Reading a minibinder interface on archaeal glycine cleavage system protein H

The most distinctive residue of this site is a phenylalanine on a strand near the target's N-terminus, an aromatic ring in largely acidic surroundings. The target is glycine cleavage system protein H from Archaea, and the binder has 68 residues.

Target sequence: MSDDEEFTIAVGRRYTQEHLWFQLISSPNEVPVEYKVGISDFIRVEYGRIIRATLPNMSEGGGFKIVSEDEPEEEEMPPPPSDDDEKIELGIGELSTDDNLVGIRCELETLNILSPIPCTVIGLNGEVENTPQLVNRDAYGDGWLINVRPHDGFDFDDLMTAEEYVDYLEEI

Starting binder: SPESRRQIDAAQRAREAVRRRAEEELAQADPDEEVEVTALATIRRDGRGRLRVLSFEILVRRYRRRRR

The two are predicted to dock like this:
């Protein structure tokens, strides 16, 4: 199979016009909504093979936070978590709309793709910085980039389905 | 259009195949495994500039649950 003009699209994911894909990875039950994010394989054929991927620089984070309906009190420490409390994994950083999400150096062009939404970054796939060929080889699997929890007000259904994304690609 | 209808129908069949395959894999998975099932469409631009779906492939990926 030639890489020149063929590319893949994962069905069941949602896409942006900047060629990001979002994959729901949380349970619909009780877990806060989380998505894996990466780039479409279209970038590889349009701009050439990926040479380098640069993820946002996030400060160290992690741990857990107890969800409360009330605003946090400035003066009080939260109580220690218990087995009954719902736990939410703390992120390693935050992105606002239009913050840098990923830099992608391709053979023909360098892209700087911005975050389309405000979100908490839960994790980064550092393996793609070490081995950018993961994106070329497996854009929808091991080539994932960022794991995020969008802030309130995000509507996943506003993103393009795979079918809509293919239509969009045909127009550009 | 007839071409758009064919692509929509193919995508719906792919989503149903993913669901069925995921159910089968989960029924066979160990309790400490997670299974991800993805349908990949292979796309090519034809000589008139239109995008055509050449094929669908179902990929299955397995992980062990260690975080929780």
């Amino acid at each position: 199979m030639s890489d020149d003009e063929e590319f893949t699209i994962a069905v069941g994911r949602r896409y942006t016009q900047e060629h990001l894909w979002f994959q729901l990875i949380s349970s619909p039950n009780e877990v806060p909504v989380e998505y894996k994010v990466g780039i479409s394989d279209f970038i590889r054929v349009e701009y050439g093979r990926i040479i380098r991927a640069t993820l946002p620089n996030m400060s160290e984070g992690g741990g857990f936070k107890i969800v409360s309906e009330d605003e946090p009190e400035e003066e009080e420490m939260p109580p220690p978590p218990s087995d009954d409390d719902e736990k939410i994994e703390l992120g390693i950083g935050e992105l606002s709309t239009d913050d840098n999400l990923v830099g992608i150096r391709c053979e023909l062009e360098t892209l700087n793709i911005l975050s389309p939404i405000p979100c908490t970054v839960i994790g980064l796939n550092g393996e793609v910085e070490n081995t950018p060929q993961l994106v070329n080889r497996d854009a929808y699997g091991d080539g994932w980039l960022i794991n995020v929890r969008p802030h309130d007000g995000f509507d996943f259904d506003d993103l393009m389905t795979a079918e809509e994304y293919v239509d969009y690609l045909e127009e550009i | 259009s007839p071409e758009s209808r064919r692509q929509i129908d193919a995508a719906q069949r792919a989503r149903e195949a993913v669901r069925r395959r995921a159910e089968e894999e989960l029924a066979q998975a160990d309790p400490d495994e997670e299974v991800e099932v993805t349908a990949l469409a292979t796309i090519r631009r034809d000589g008139r500039g239109r995008l055509r779906v050449l094929s669908f492939e179902i990929l299955v990926r397995r992980y062990r649950r260690r975080r929780r």

All structures and binding effects here are computed rather than measured, and may be mistaken.

At the start, the binder's first strand pairs with the target, joining binder Ala39, Ala41 and Ile43 to target Val11, Ile9 and Phe7 through backbone hydrogen bonds. The binder's helix meets target Glu163, and its second strand sets Leu51 against target Phe7, Val166, Leu169 and Glu170. Mutations are always in the binder, and each candidate is compared with the baseline, the best design so far.

1. For the Ala39→Val and Phe56→Ala variant, the predicted strength of binding shrinks sharply. Both original residues rest against target Val11, but the variant cannot be placed on the target with any confidence. Crowding at 39 or loss of the ring at 56 could be responsible.

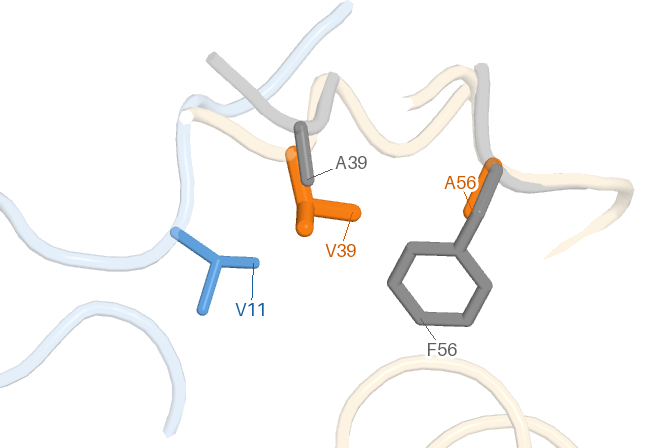
Ala39→Val and Phe56→Ala beside target Val11, with old side chains gray, new ones orange and target residues blue. Dashes in these pictures mark polar contacts in a single prediction; the text goes by what most predictions agree on, which may be fewer bonds.

2. With Ala11→Ile and Ala41→Leu introduced, the predicted affinity rises. Binder Ile11 keeps the contact with target Glu163 and also reaches Val166. Leu41 retains the backbone pairing and adds packing against target Ile9 and Val11. The larger side chains probably bury more hydrophobic surface, though their shares cannot be separated. Nearby, binder Arg44 gains a salt bridge to target Asp4, and Arg45 pairs with target Glu5. This becomes the baseline.

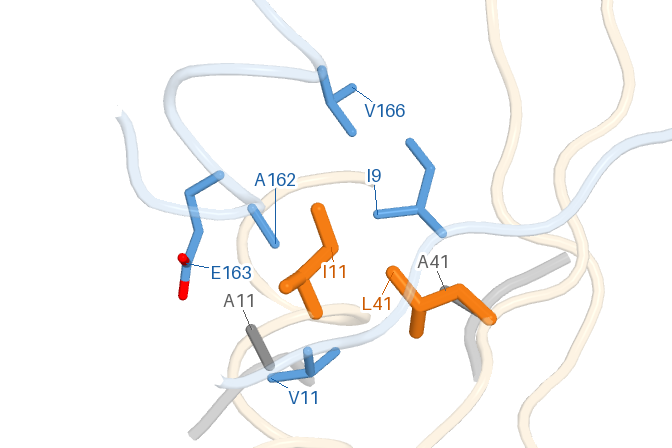
Ala41→Leu and Ala11→Ile with target Ile9, Val11, Glu163 and Val166.

3. When Ser4→Arg and Arg19→Glu are modeled, the complex is about as stable as before. Arg4 gains a salt bridge to target Asp167, while position 19 has no lasting contact either way. An exposed ion pair may be worth little in water, and the bridge from binder Arg44 to target Asp4 disappears. The baseline stays.

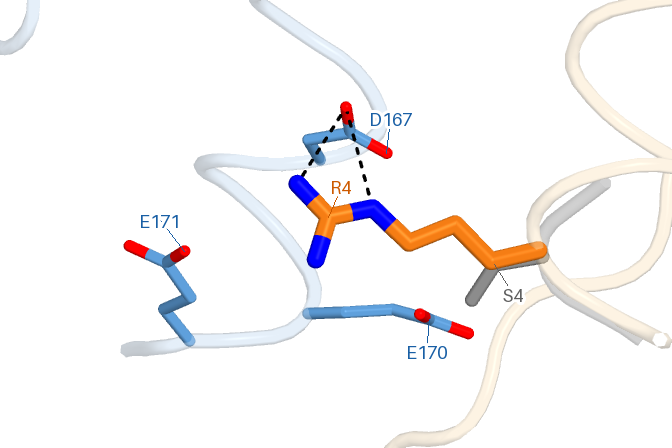
Ser4→Arg near target Asp167, Glu170 and Glu171.

4. Here Ile43→Trp, Arg45→Val and Arg61→Tyr lower predicted binding. Trp43 keeps target Phe7 and Ile9 and extends to Val166, but Val45 gives up salt bridges to target Glu5 and Glu46, and Tyr61 loses the one to Asp142. The lost charge pairs may outweigh the added packing, or tryptophan may simply be too bulky.

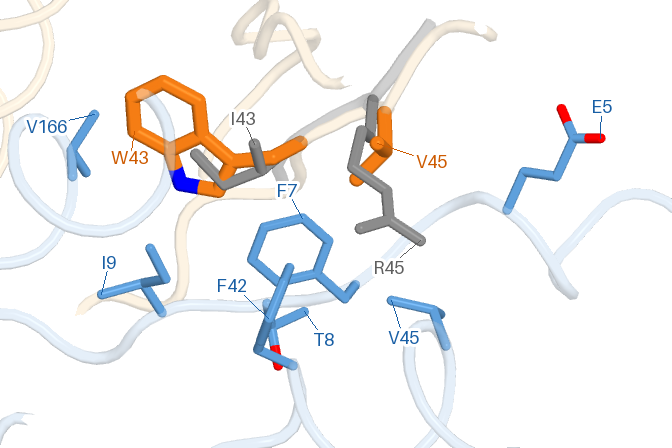
Ile43→Trp and Arg45→Val with target Glu5, Phe7, Ile9 and Val166.

5. For the Ser4→Lys, Leu51→Arg and Arg61→Tyr variant, computed binding weakens greatly. Lys4 pairs with target Asp167, but Arg51 loses leucine's packing against target Val166, Leu169 and Glu170, keeping Phe7 and hydrogen bonding to the Leu169 backbone. Tyr61 again drops its salt bridge. Putting a charge on a mostly hydrophobic patch is a plausible part of the cost.

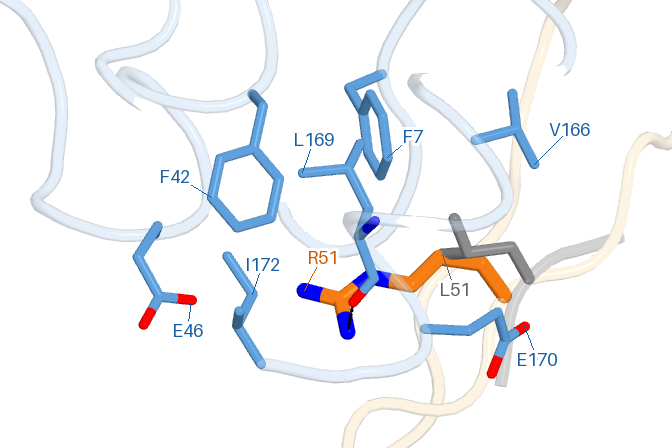
Leu51→Arg among target Phe7, Val166, Leu169 and Glu170.

6. With Arg45→Lys and Arg68→Leu introduced, the expected affinity holds steady. Lys45 preserves the backbone bond to target Glu5 and the salt bridge to Glu46, though it loses the Glu5 bridge and the Phe42 contact. Arg68 only grazes target Lys87, so little is lost there. Lysine seems an adequate substitute at 45, but the baseline is unchanged.

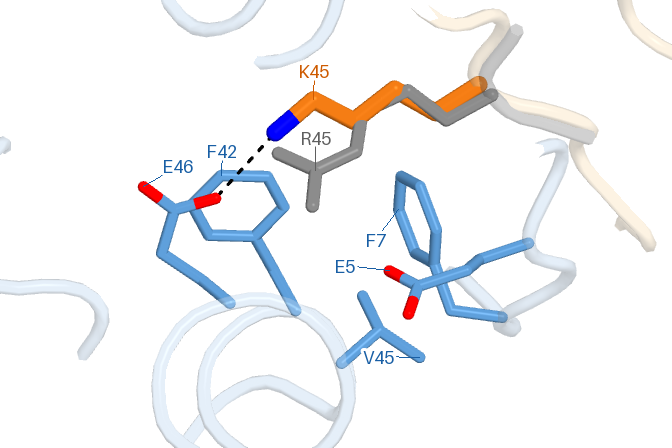
Arg45→Lys with target Glu5, Phe42 and Glu46.

7. When Ala39→Met and Leu40→Asn are modeled, the complex is strongly destabilized. Met39 makes the same contacts with target Val11 as alanine. Leu40 lies against target Ala10 and Tyr140, which the polar Asn40 hardly reaches. Losing that hydrophobic cover probably hurts, and the longer side chain at 39 may contribute.

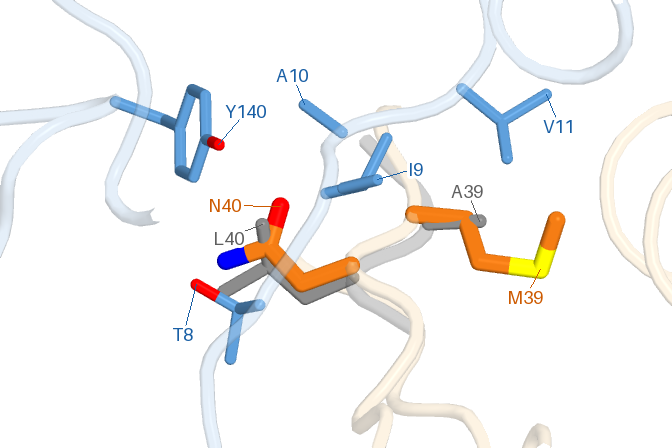
Ala39→Met and Leu40→Asn with target Ala10, Val11 and Tyr140.

8. Here Ala39→Gln and Thr42→Gln lower predicted binding by a wide margin. Gln39 still pairs with and touches target Val11, while Gln42 trades packing on target Glu6 for a hydrogen bond to it. Binder Leu41 loses its side-chain contact with target Ile9, which suggests a shifted strand, but the contacts hardly explain so large a drop.

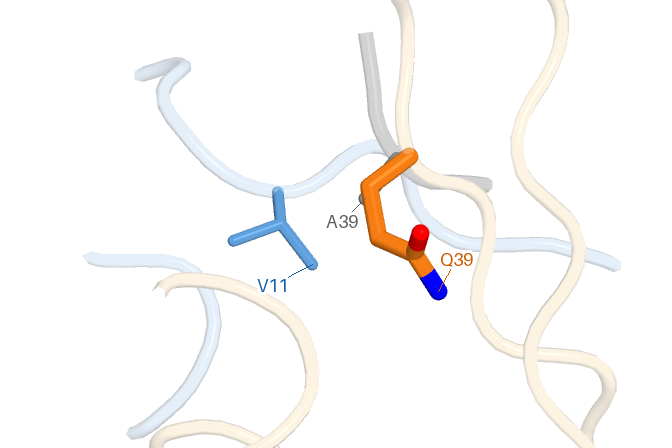
Ala39→Gln beside target Val11.

9. For the Leu51→Arg and Arg67→Pro variant, the modeled strength of binding declines. Arg51 touches target Phe7, Phe42 and Glu170 but again gives up packing on Val166 and Leu169, and binder Arg45 comes away from target Glu5. Since Arg67 only brushes the target, position 51 is the likelier cause.

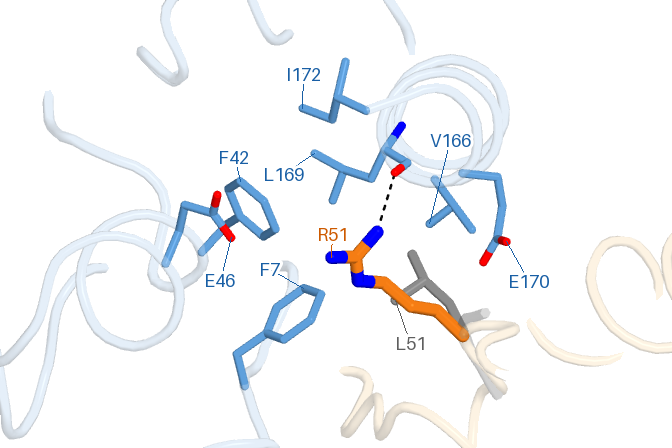
Leu51→Arg with target Phe7, Phe42, Val166, Leu169 and Glu170.

10. With Leu41→Asp, Arg61→Tyr and Arg68→Tyr introduced, the predicted affinity falls. Asp41 keeps the backbone bond but no longer packs against target Ile9 or Val11, and neither tyrosine finds a steady partner. A carboxylate is poorly suited to those nonpolar neighbors, although the missing salt bridge at 61 may also count.

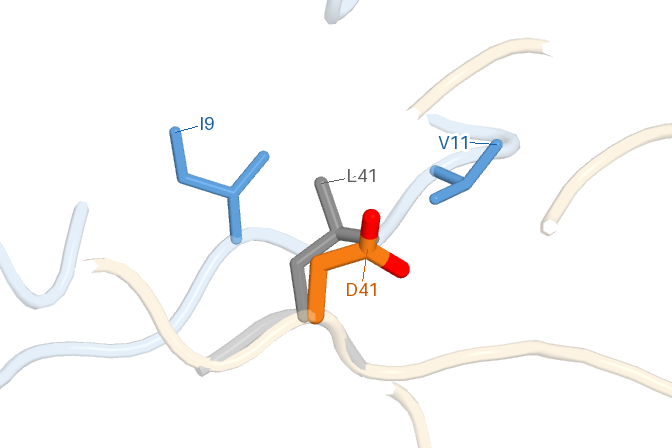
Leu41→Asp beside target Ile9 and Val11.

11. When Ala39→Arg, Leu41→Gln and Arg67→Tyr are modeled, the complex is destabilized. Arg39 and Gln41 retain their predecessors' contacts with target Val11 and Ile9, and Tyr67 sits clear of the target. However, binder Ile11 loses target Glu163 and Val166. The new polar side chains may cover the hydrophobic strand less well and displace the binder's helix.

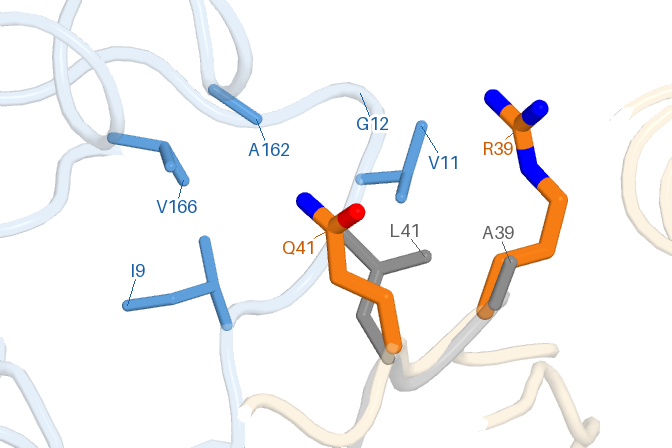
Leu41→Gln and Ala39→Arg with target Ile9, Val11 and Val166.

12. Here Ile11→Glu and Arg50→Lys reduce expected binding. Binder Glu11 abandons the packing on target Glu163 and Val166 and brings its negative charge close to Glu163. Position 50 just skims target Glu170 with either residue, so repulsion and lost packing at 11 are the probable explanation.

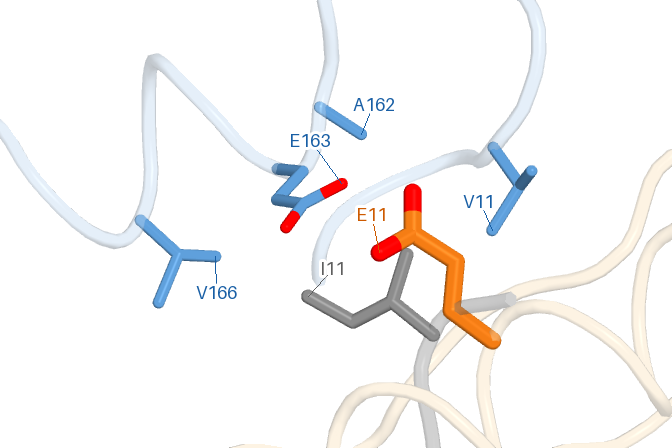
Ile11→Glu near target Glu163 and Val166.

13. For the Gln12→Tyr and Arg45→Tyr variant, predicted binding weakens. Position 12 stays at the fringe of target Glu163. Tyr45 lies against target Met1, Phe7, Phe42 and Leu169, but forfeits both salt bridges and the backbone bond to Glu5. The broader packing apparently does not repay those losses.

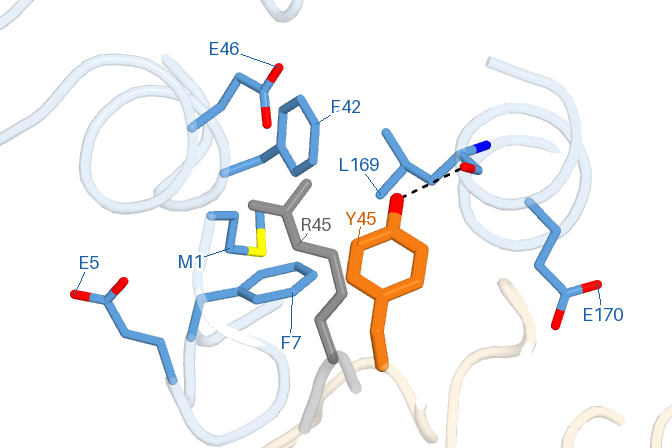
Arg45→Tyr with target Glu5, Phe7, Phe42, Glu46 and Leu169.

14. With Ile8→Leu and Leu51→Ile introduced, the computed affinity stays about level. Leu8 settles more firmly against target Glu163. Ile51 keeps target Val166 and Glu170 while losing Phe7 and Leu169. Position 51 seems to tolerate a different aliphatic shape, unless the gain at 8 masks a cost. The baseline stands.

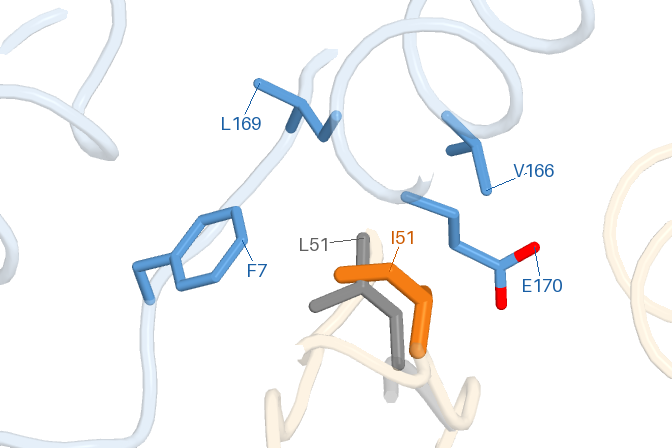
Leu51→Ile among target Phe7, Val166, Leu169 and Glu170.

15. When Glu36→Arg, Leu41→Ala and Arg44→Lys are modeled, the complex loses stability. Arg36 exchanges a salt bridge to target Arg13 and a hydrogen bond to Gln23 for a like-charge encounter with target Lys36. Ala41 is too short to pack against target Ile9 and Val11, and Lys44 lacks the bridge to target Asp4. Any of these could contribute.

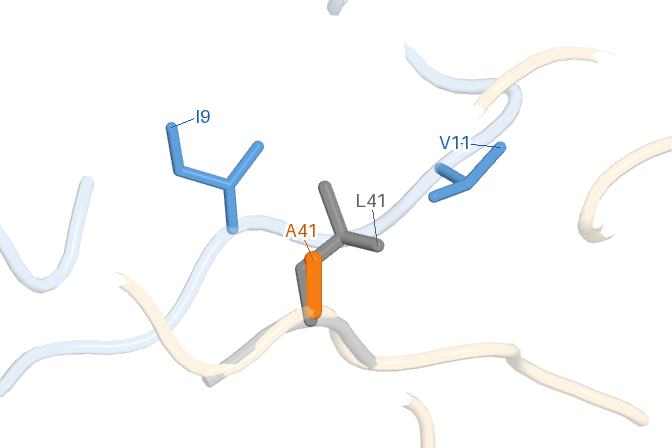
Leu41→Ala beside target Ile9 and Val11.

16. Here Arg45→Leu, Leu54→His and Arg61→Ser lower predicted binding. Leu45 touches only target Met1, without the backbone bond or salt bridges. His54 leaves target Glu6, and Ser61 leaves Asp142. With every change removing something, blame is hard to assign, but this is another uncharged residue at 45 in a less favored candidate.

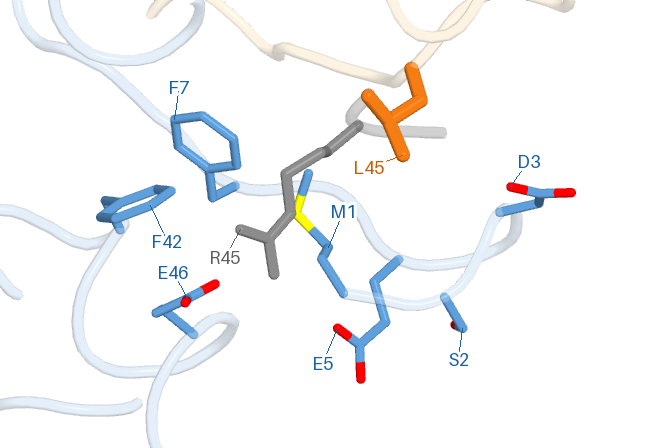
Arg45→Leu with target Met1, Glu5, Phe42 and Glu46.

17. For the Ile8→Val, Ala39→Asn and Leu41→Asp variant, the predicted strength of binding drops steeply. Asn39 holds on to target Val11, but Asp41 sheds its side-chain packing and Val8 loses a faint contact with target Glu163. Binder Ile11 and Arg15 also lose packing, suggesting that polar groups on the strand unsettle the neighboring helix.

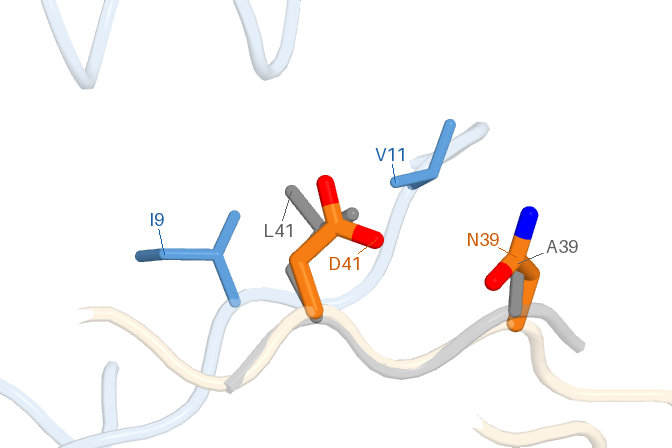
Leu41→Asp and Ala39→Asn beside target Ile9 and Val11.

18. With Gln7→Asn, Ile43→Val and Arg62→Phe introduced, the predicted affinity rises. Asn7 gains contact with target Val166, Val43 keeps isoleucine's backbone bond and packing on target Phe7 and Ile9, and position 62 remains off the interface. Binder Ile11 shifts from target Val166 to Val11, and Ser4 hydrogen bonds to target Asp167. The smaller side chains may let the helix seat better, though no single mutation can be credited. This becomes the baseline.

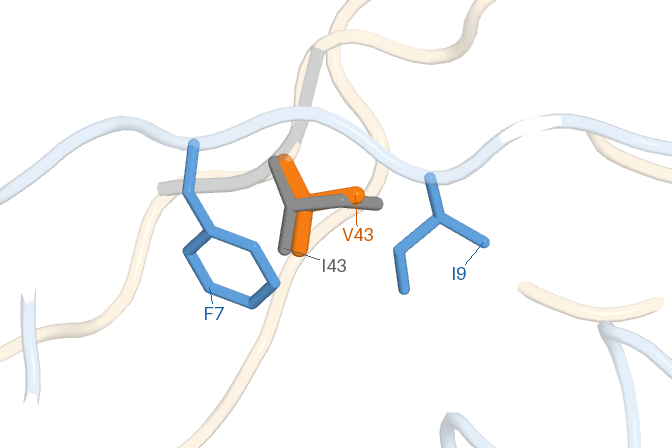
Ile43→Val against target Phe7 and Ile9.

Candidate 18 is the best design overall and is predicted to bind far better than the start. It carries Ala11→Ile and Ala41→Leu from candidate 2, plus Gln7→Asn, Ile43→Val and Arg62→Phe.

Final binder: SPESRRNIDAIQRAREAVRRRAEEELAQADPDEEVEVTALLTVRRDGRGRLRVLSFEILVRFYRRRRR

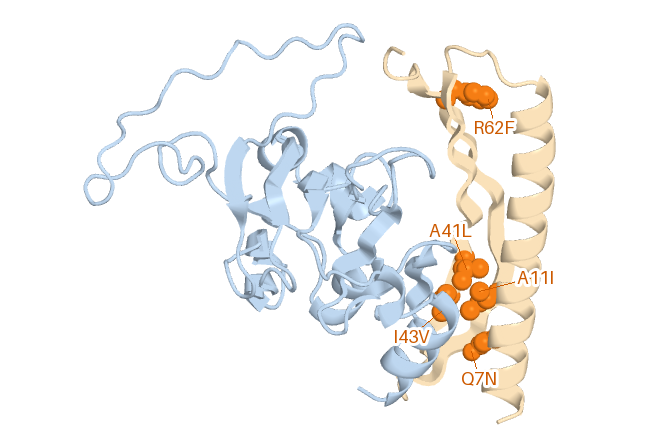
The final complex, with the target pale blue, the binder pale orange and side chains that differ from the start as orange spheres.

So what does this target want? The predictions favor a binder strand paired with target Glu5, Phe7, Ile9 and Val11 and covered by moderately sized hydrophobic side chains: leucine at binder positions 40 and 41, and valine or isoleucine at 43. Alanine looks safest at 39, since every larger replacement comes with weaker predicted binding, albeit always alongside other mutations. Against the target's C-terminal helix, the models favor isoleucine at binder position 11 and leucine or isoleucine at 51.

Around that core, the predictions favor matching charges: arginine or lysine at binder position 45 near target Glu46, and glutamate at 36 facing target Arg13. Binder Arg15 and Arg61, paired with target Glu163 and Asp142, are reasonable to keep. The things to avoid are polar or charged side chains at 40, 41 and 51, an acid at 11, and probably great bulk at 43. An extra exposed salt bridge or a wider spread of contacts does not by itself improve predicted binding.